# A helical minibinder for ribosomal protein uS8

A methionine flanked by lysines and an arginine marks this site on small ribosomal subunit protein uS8 from Candidatus Vogelbacteria. All structures and binding effects described here are computed, not measured.

Target sequence: MDPIAQMLTSLKNAAMARKTEVVIPFSKVKMAMAEILEREGYLVSAVKKGKKMRHFIYCELAYQTDNPRLQEVKRVSKLSKRVYAGYQELHPVRQGRGLTIVSTPHGLLTDKQARIAKVGGEVLCQIW

Starting binder, 93 residues: GSEELQRKIQAAFAKLADRLEKEVDEIEELSEEQKEKIYDAIEDEQNRAEEELFGMLEEEDPDFDAVIELFKETYERLEELNDKLVEEALANQ

Backbone model:
Amino acid sequence: MDPIAQMLTSLKNAAMARKTEVVIPFSKVKMAMAEILEREGYLVSAVKKGKKMRHFIYCELAYQTDNPRLQEVKRVSKLSKRVYAGYQELHPVRQGRGLTIVSTPHGLLTDKQARIAKVGGEVLCQIW
Amino acid sequence: GSEELQRKIQAAFAKLADRLEKEVDEIEELSEEQKEKIYDAIEDEQNRAEEELFGMLEEEDPDFDAVIELFKETYERLEELNDKLVEEALANQ
Repeated sequence: MDPIAQMLTSLKNAAMARKTEVVIPFSKVKMAMAEILEREGYLVSAVKKGKKMRHFIYCELAYQTDNPRLQEVKRVSKLSKRVYAGYQELHPVRQGRGLTIVSTPHGLLTDKQARIAKVGGEVLCQIW
Repeated sequence: GSEELQRKIQAAFAKLADRLEKEVDEIEELSEEQKEKIYDAIEDEQNRAEEELFGMLEEEDPDFDAVIELFKETYERLEELNDKLVEEALANQ
């Protein structure tokens, strides 16, 4: 399973199990994804911690009462088949109740941010 | 199986990272900024290498001999990268 899919699966499994925290091996891409999830309210926090050459991302999951804010994840672009889209092809997920994360020359953006910036890129995943 | 080999590889890389970190930490001639650049570069390379190795292990019929060979090469490459970065940082004192 590719590293992005592994991260997404770990977050979903932890949310289904009602865990408060998930520890993800650090990478720049994973941290950028975690920051988007924190900003969009799926995570309460995402903090880089660890030893100088080996960091992890400590993700605190967000809940509304007993229900996780993170309900589902979908890996879109895969190592076996990359998926790209122009900003005009990025449509709202779940009528705006979810998001698409796109890898662009400006870094990782949500579908909304990509449309505002008028940039497209590799469609990494959808989350709702 | 693949899970056991992956755990052994992860443990080996964790031990290597601890050793290399300590080696860099102990070089008093390097500034903290120089050390941080070395730490980050080694971590970046280790993460890229782990992704490649574990991707091979996730294939339907993994070639375990190829994975072990690439692991050994990667282990040596990380040691060499660390030595090179230290040498370059010391040259820029």

Mutations are always in the binder, and the starting design is the initial running best.

## 1. Positions 14, 21 and 24

This variant changes Ala14 to Leu, Glu21 to Pro and Val24 to Ala in helix 1. Ala14 rests on target Arg54, Glu21 lies against target Lys52 and Met53 and hydrogen-bonds to the former's backbone, and Val24 grazes that methionine. Computed binding goes down, with no reliable pose. Proline may disrupt the helix.

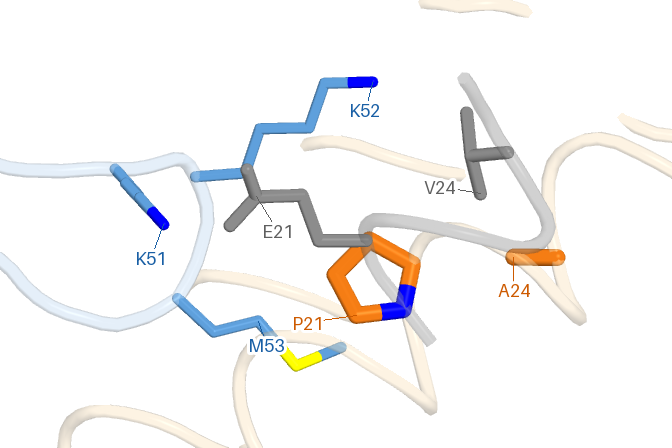
Glu21 to Pro and Val24 to Ala near target Lys51, Lys52 and Met53, with old side chains gray, new ones orange and target residues blue. In every panel, a dashed line is a polar contact in that particular model; only those that persist from model to model count as bonds in the text.

## 2. Positions 25, 42 and 50

Asp25 to Tyr and Glu50 to Arg replace salt-bridge partners of target Lys52 and Arg54, respectively, while Ile42 to Leu alters a contact with target Met53. The variant is expected to be a far weaker binder and cannot be placed confidently. Losing two acids probably suits this basic loop poorly.

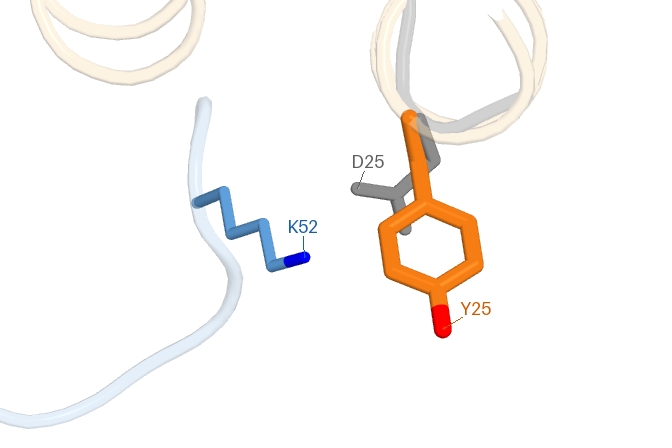
Asp25 to Tyr by target Lys52, overlaid on the earlier pose.

## 3. Positions 43, 51 and 58

The mutations are Glu43 to Lys, Glu51 to Asp and Glu58 to Tyr, all in helix 2. Glu43 lies along target Met53, Arg54 and His55, hydrogen-bonding to the histidine's backbone and side chain. Glu51 meets target Pro3, and Glu58 skims target Met1. Computed binding falls sharply, leaving the pose uncertain. Lysine cannot accept hydrogen bonds as a carboxylate does, a plausible cause.

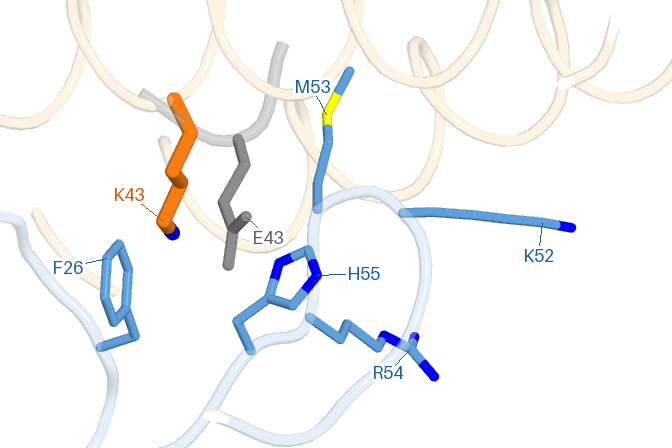
Glu43 to Lys with target Phe26 and Lys52 through His55.

## 4. Positions 24, 39 and 43

Val24 to Ile, at the edge of target Met53, joins Tyr39 to Lys and Glu43 to Arg. Tyr39 covers target Lys52 and Met53, and Glu43 holds target His55. The combination is predicted to weaken binding greatly, and no dependable pose emerges. The basic loop may repel both new positive charges.

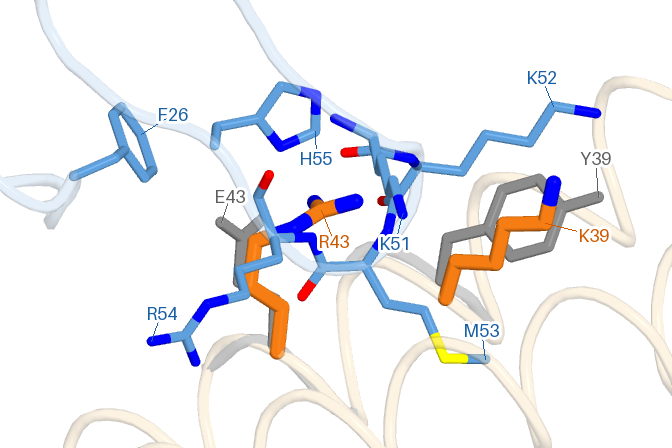
Glu43 to Arg and Tyr39 to Lys on the earlier pose, with target Phe26 and Lys51 through His55.

## 5. Positions 40 and 74

Asp40 to Glu in helix 2 and Thr74 to Lys in helix 3 change residues with no persistent target contact. This variant is predicted to bind more tightly and becomes the running best. Glu40 forms a salt bridge with target Lys28, presumably through its longer reach, while Lys74 still makes no steady contact. Binder Gln46 also gains hydrogen bonds to target Arg54 and the Met53 backbone.

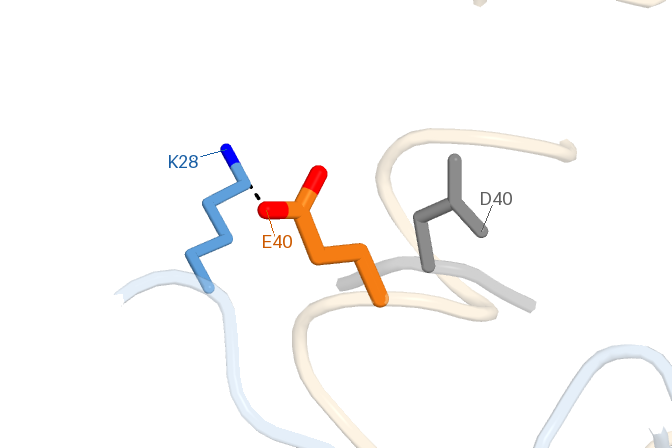
Asp40 to Glu beside target Lys28.

## 6. Positions 18 and 43

Asp18 to Glu lengthens an acid paired with target Lys51 in the starting design, and Glu43 to Leu replaces the partner of target His55. Computed binding drops steeply, without a credible pose. Leucine adds no positive charge, so lost hydrogen bonds may be cost enough.

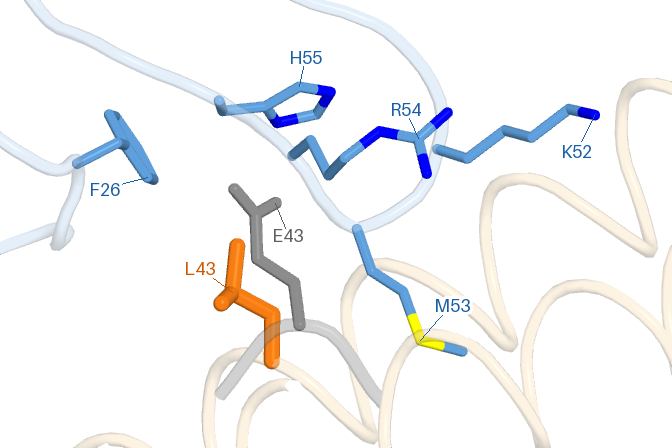
Glu43 to Leu facing target Phe26 and Lys52 through His55.

## 7. Positions 20 and 39

Leu20 to His and Tyr39 to His alter two residues touching target Met53, with Tyr39 also against target Lys52. A much weaker binder is expected, and its placement is unresolved. Two polar imidazoles probably shelter the methionine less well.

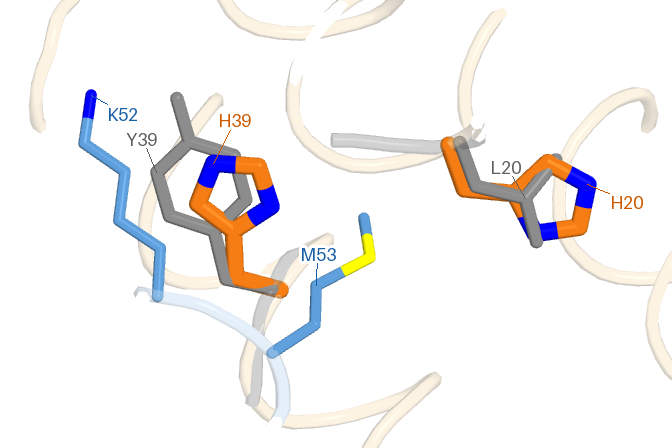
Tyr39 to His and Leu20 to His near target Lys52 and Met53, on the earlier pose.

## 8. Positions 21 and 54

Glu21 to Trp enlarges a residue lying against target Lys52 and Met53, while Phe54 to Gln changes one without lasting target contact. The pair is predicted to weaken binding severely and yields no trustworthy pose. Tryptophan could crowd the loop, or losing Phe54 could loosen the binder's own packing.

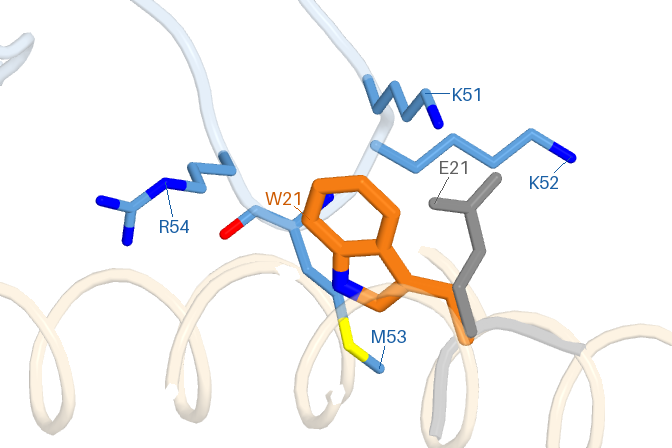
Glu21 to Trp on the earlier pose, beside target Lys51 through Arg54.

## 9. Positions 24 and 39

Val24, which brushes target Met53, changes to Thr, and Tyr39, which covers target Lys52 and Met53, to Pro. The variant is predicted to bind far more weakly, with no clear pose. Proline removes the aromatic surface and likely distorts helix 2.

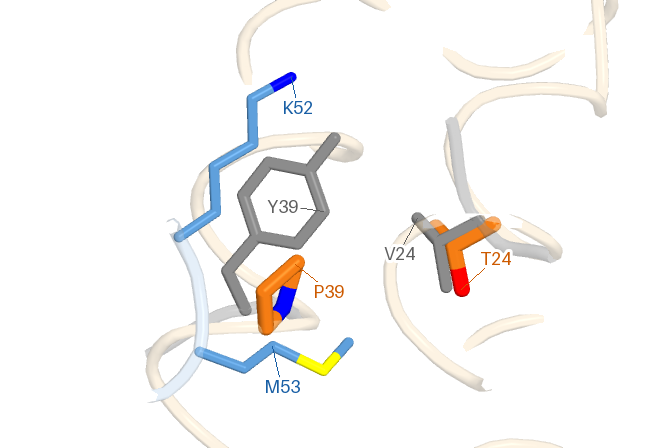
Tyr39 to Pro and Val24 to Thr by target Lys52 and Met53, on the earlier pose.

## 10. Positions 46 and 47

Gln46 to Ile replaces the residue hydrogen-bonded to target Arg54 and the Met53 backbone. Asn47 to Thr changes one bonded to the backbone of target Phe26. Computed binding goes up, and both mutations enter the running best. Thr47 preserves its hydrogen bond, whereas Ile46 only skims its two former partners. Those Gln46 bonds appear dispensable, but the contacts do not explain the gain.

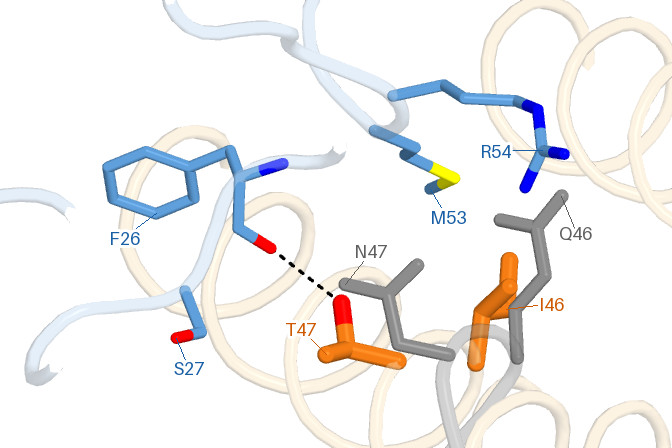
Gln46 to Ile and Asn47 to Thr with target Phe26, Ser27, Met53 and Arg54.

## 11. Positions 43 and 50

Glu43 to Pro replaces the acid bonded to target His55, and Glu50 to Asp shortens the one paired with target Arg54. The result is expected to be a far weaker binder, lacking a reliable pose. Proline may both forfeit the hydrogen bonds and bend helix 2.

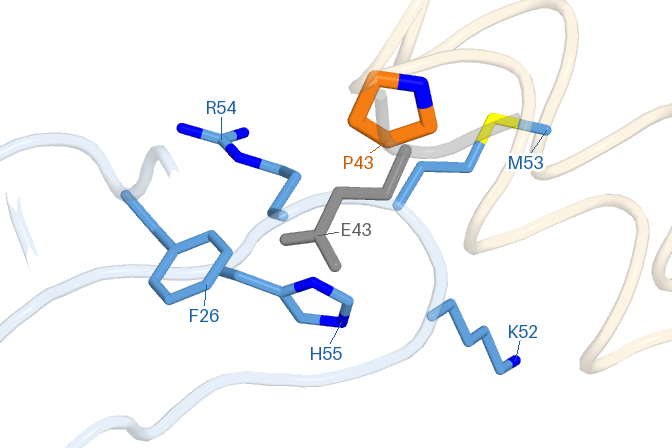
Glu43 to Pro opposite target Phe26 and Lys52 through His55.

## 12. Positions 21 and 51

Glu21, against target Lys52 and Met53, changes to Arg. Glu51, which touches target Pro3 and now pairs with target Lys30, changes to Leu. Computed binding declines heavily, and the pose is uncertain. Both mutations make the binder less negative beside lysines, which is probably unfavorable.

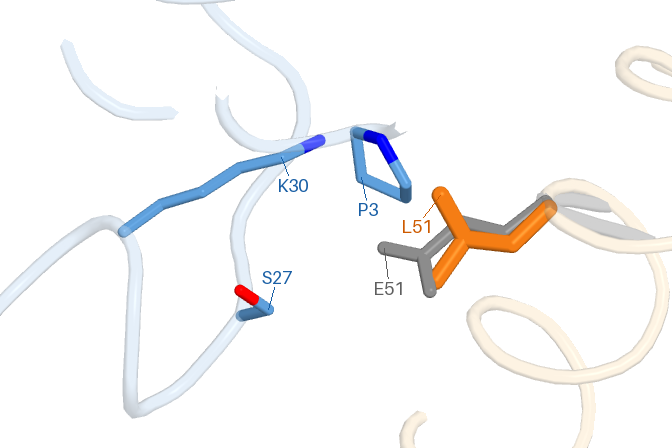
Glu51 to Leu on the earlier pose, with target Pro3, Ser27 and Lys30.

## 13. Positions 13, 20 and 51

Phe13 to Ile, Leu20 to Gln and Glu51 to Asp alter, in turn, a glancing contact with target Arg54, packing against target Met53, and contacts with target Pro3 and Lys30. Together they are predicted to weaken binding. All these contacts persist, although binder Glu58 loses a hydrogen bond to the backbone of target Met1. Polar glutamine may suit the methionine less than leucine does.

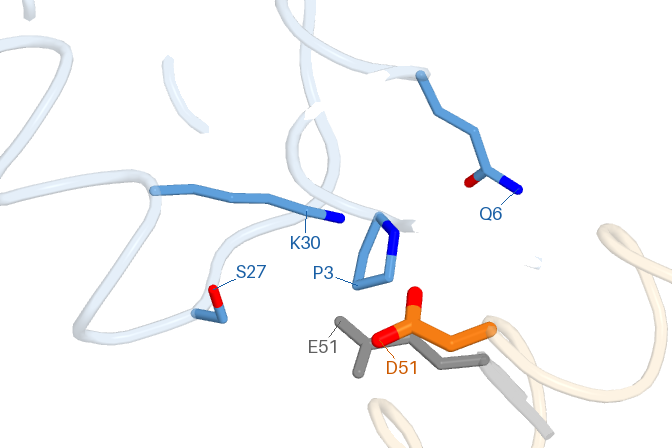
Glu51 to Asp among target Pro3, Gln6, Ser27 and Lys30.

## 14. Positions 39 and 43

Tyr39 to Lys and Glu43 to Ser replace two residues that together span target Lys52 through His55. Much weaker binding is predicted, with no convincing placement. Serine is probably too short to stand in for glutamate, and lysine brings like charge to the loop.

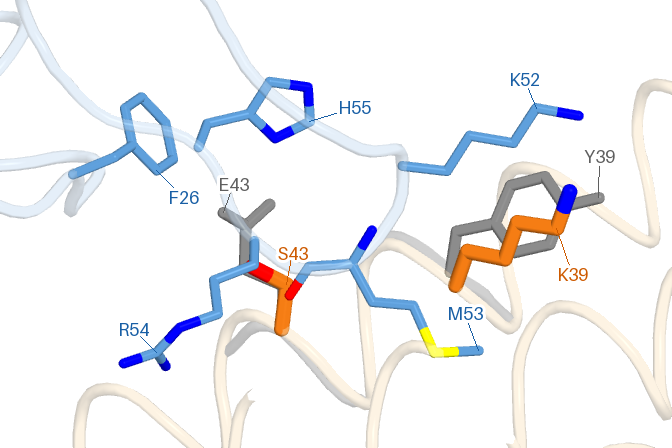
Glu43 to Ser and Tyr39 to Lys on the earlier pose, with target Phe26 and Lys52 through His55.

## 15. Positions 20 and 21

Leu20 to Ile and Glu21 to Gln are conservative mutations against target Met53, with Glu21 also touching target Lys52. Computed binding goes down markedly. Both positions keep their contacts, but the surroundings shift. Target Lys52 pairs with binder Glu36 instead of Asp25, target Arg54 loses binder Glu43, and binder Ala17 meets target Met53 and Arg54. The Glu58 bond to target Met1 also disappears. The loop may be seated differently, though the size of the loss remains unexplained.

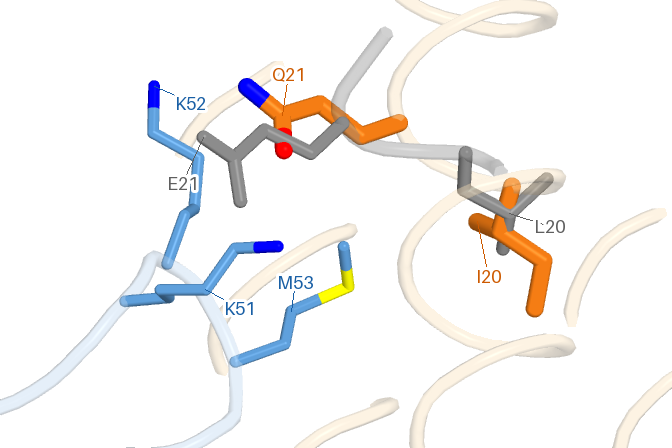
Glu21 to Gln and Leu20 to Ile near target Lys51, Lys52 and Met53.

## 16. Positions 40 and 50

Glu40 to Lys and Glu50 to Asp change the salt-bridge partners of target Lys28 and Arg54, respectively. The variant is expected to be a weaker binder. Both bridges vanish: Lys40 only grazes target Lys28, and Asp50 skims target Pro25 and Arg54. The Glu58 bond to target Met1 goes too. New packing of binder Ile46 on target Arg54 and binder Phe54 on target Gln6 apparently cannot compensate.

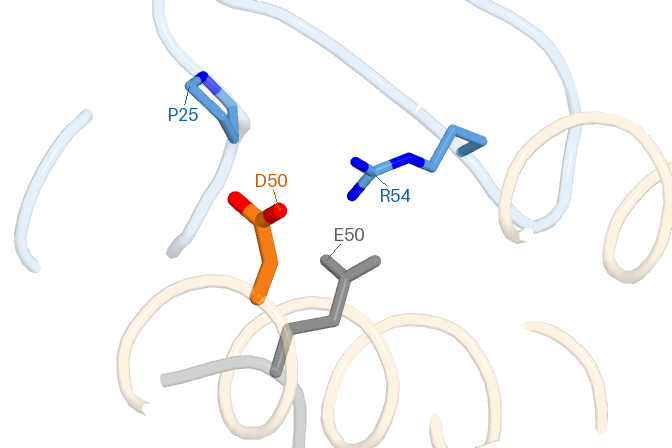
Glu50 to Asp beside target Pro25 and Arg54.

## 17. Positions 21, 50 and 51

Glu21 to Ser, Glu50 to Asp and Glu51 to Asp shorten three side chains. Glu21 touches target Lys52 and Met53, Glu50 pairs with target Arg54, and Glu51 meets target Pro3 and Lys30. The combination is predicted to strengthen binding and becomes the running best.

Ser21 retains the contact with target Met53. Asp50 bridges to target Arg54 and rests on Pro25, while Asp51 keeps the bridge to target Lys30 and hydrogen-bonds through its own backbone to target Gln6. Binder Gln10 and Ile46 engage target Arg54, and binder Ala17 meets target Met53, although Glu58 loses its bonds to target Met1 and Gln6. Shorter side chains may permit a closer fit, but both aspartates also appear in variants predicted to be weaker, so the benefit seems to depend on context.

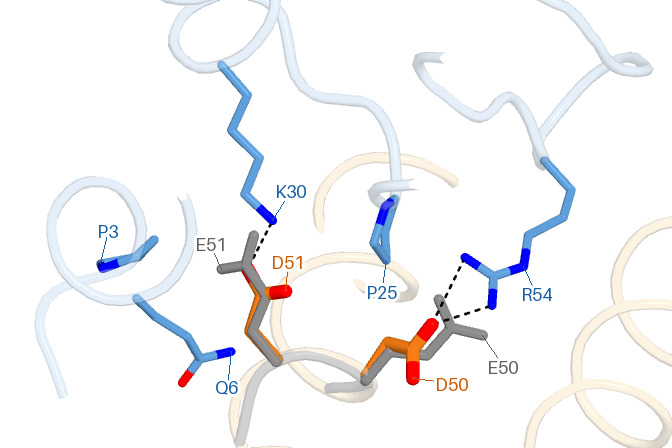
Glu51 to Asp and Glu50 to Asp with target Pro3, Gln6, Pro25, Lys30 and Arg54, the old binder overlaid on the new pose.

## What the predictions favor

The best design overall is variant 17, which carries Ser21, Glu40, Ile46, Thr47, Asp50, Asp51 and Lys74. It has a confidently modelled interface and is predicted to bind far more tightly than the starting design.

Final binder: GSEELQRKIQAAFAKLADRLSKEVDEIEELSEEQKEKIYEAIEDEITRADDELFGMLEEEDPDFDAVIELFKEKYERLEELNDKLVEEALANQ

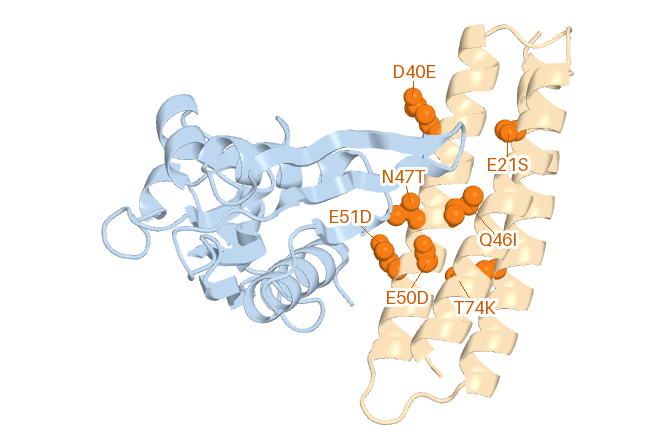
The final complex, with the target pale blue, the binder pale orange and side chains that differ from the start as orange spheres.

The predictions favor a largely nonpolar pocket for target Met53, formed by binder Ala17, Leu20, Tyr39 and Ile42, with a small Ser21 alongside. Binder Glu43 supplies hydrogen bonds to target His55, and Thr47 bonds to the backbone of target Phe26. Acids at binder positions 25, 40, 50 and 51 pair with target Lys52, Lys28, Arg54 and Lys30, respectively, with Gln10 and Ile46 further supporting that arginine.

The predictions disfavor positive charges facing these basic residues, prolines within the contacting helices, and replacement of binder Leu20, Tyr39 or Glu43. Every variant changes several residues at once, so these preferences are inferred from combinations.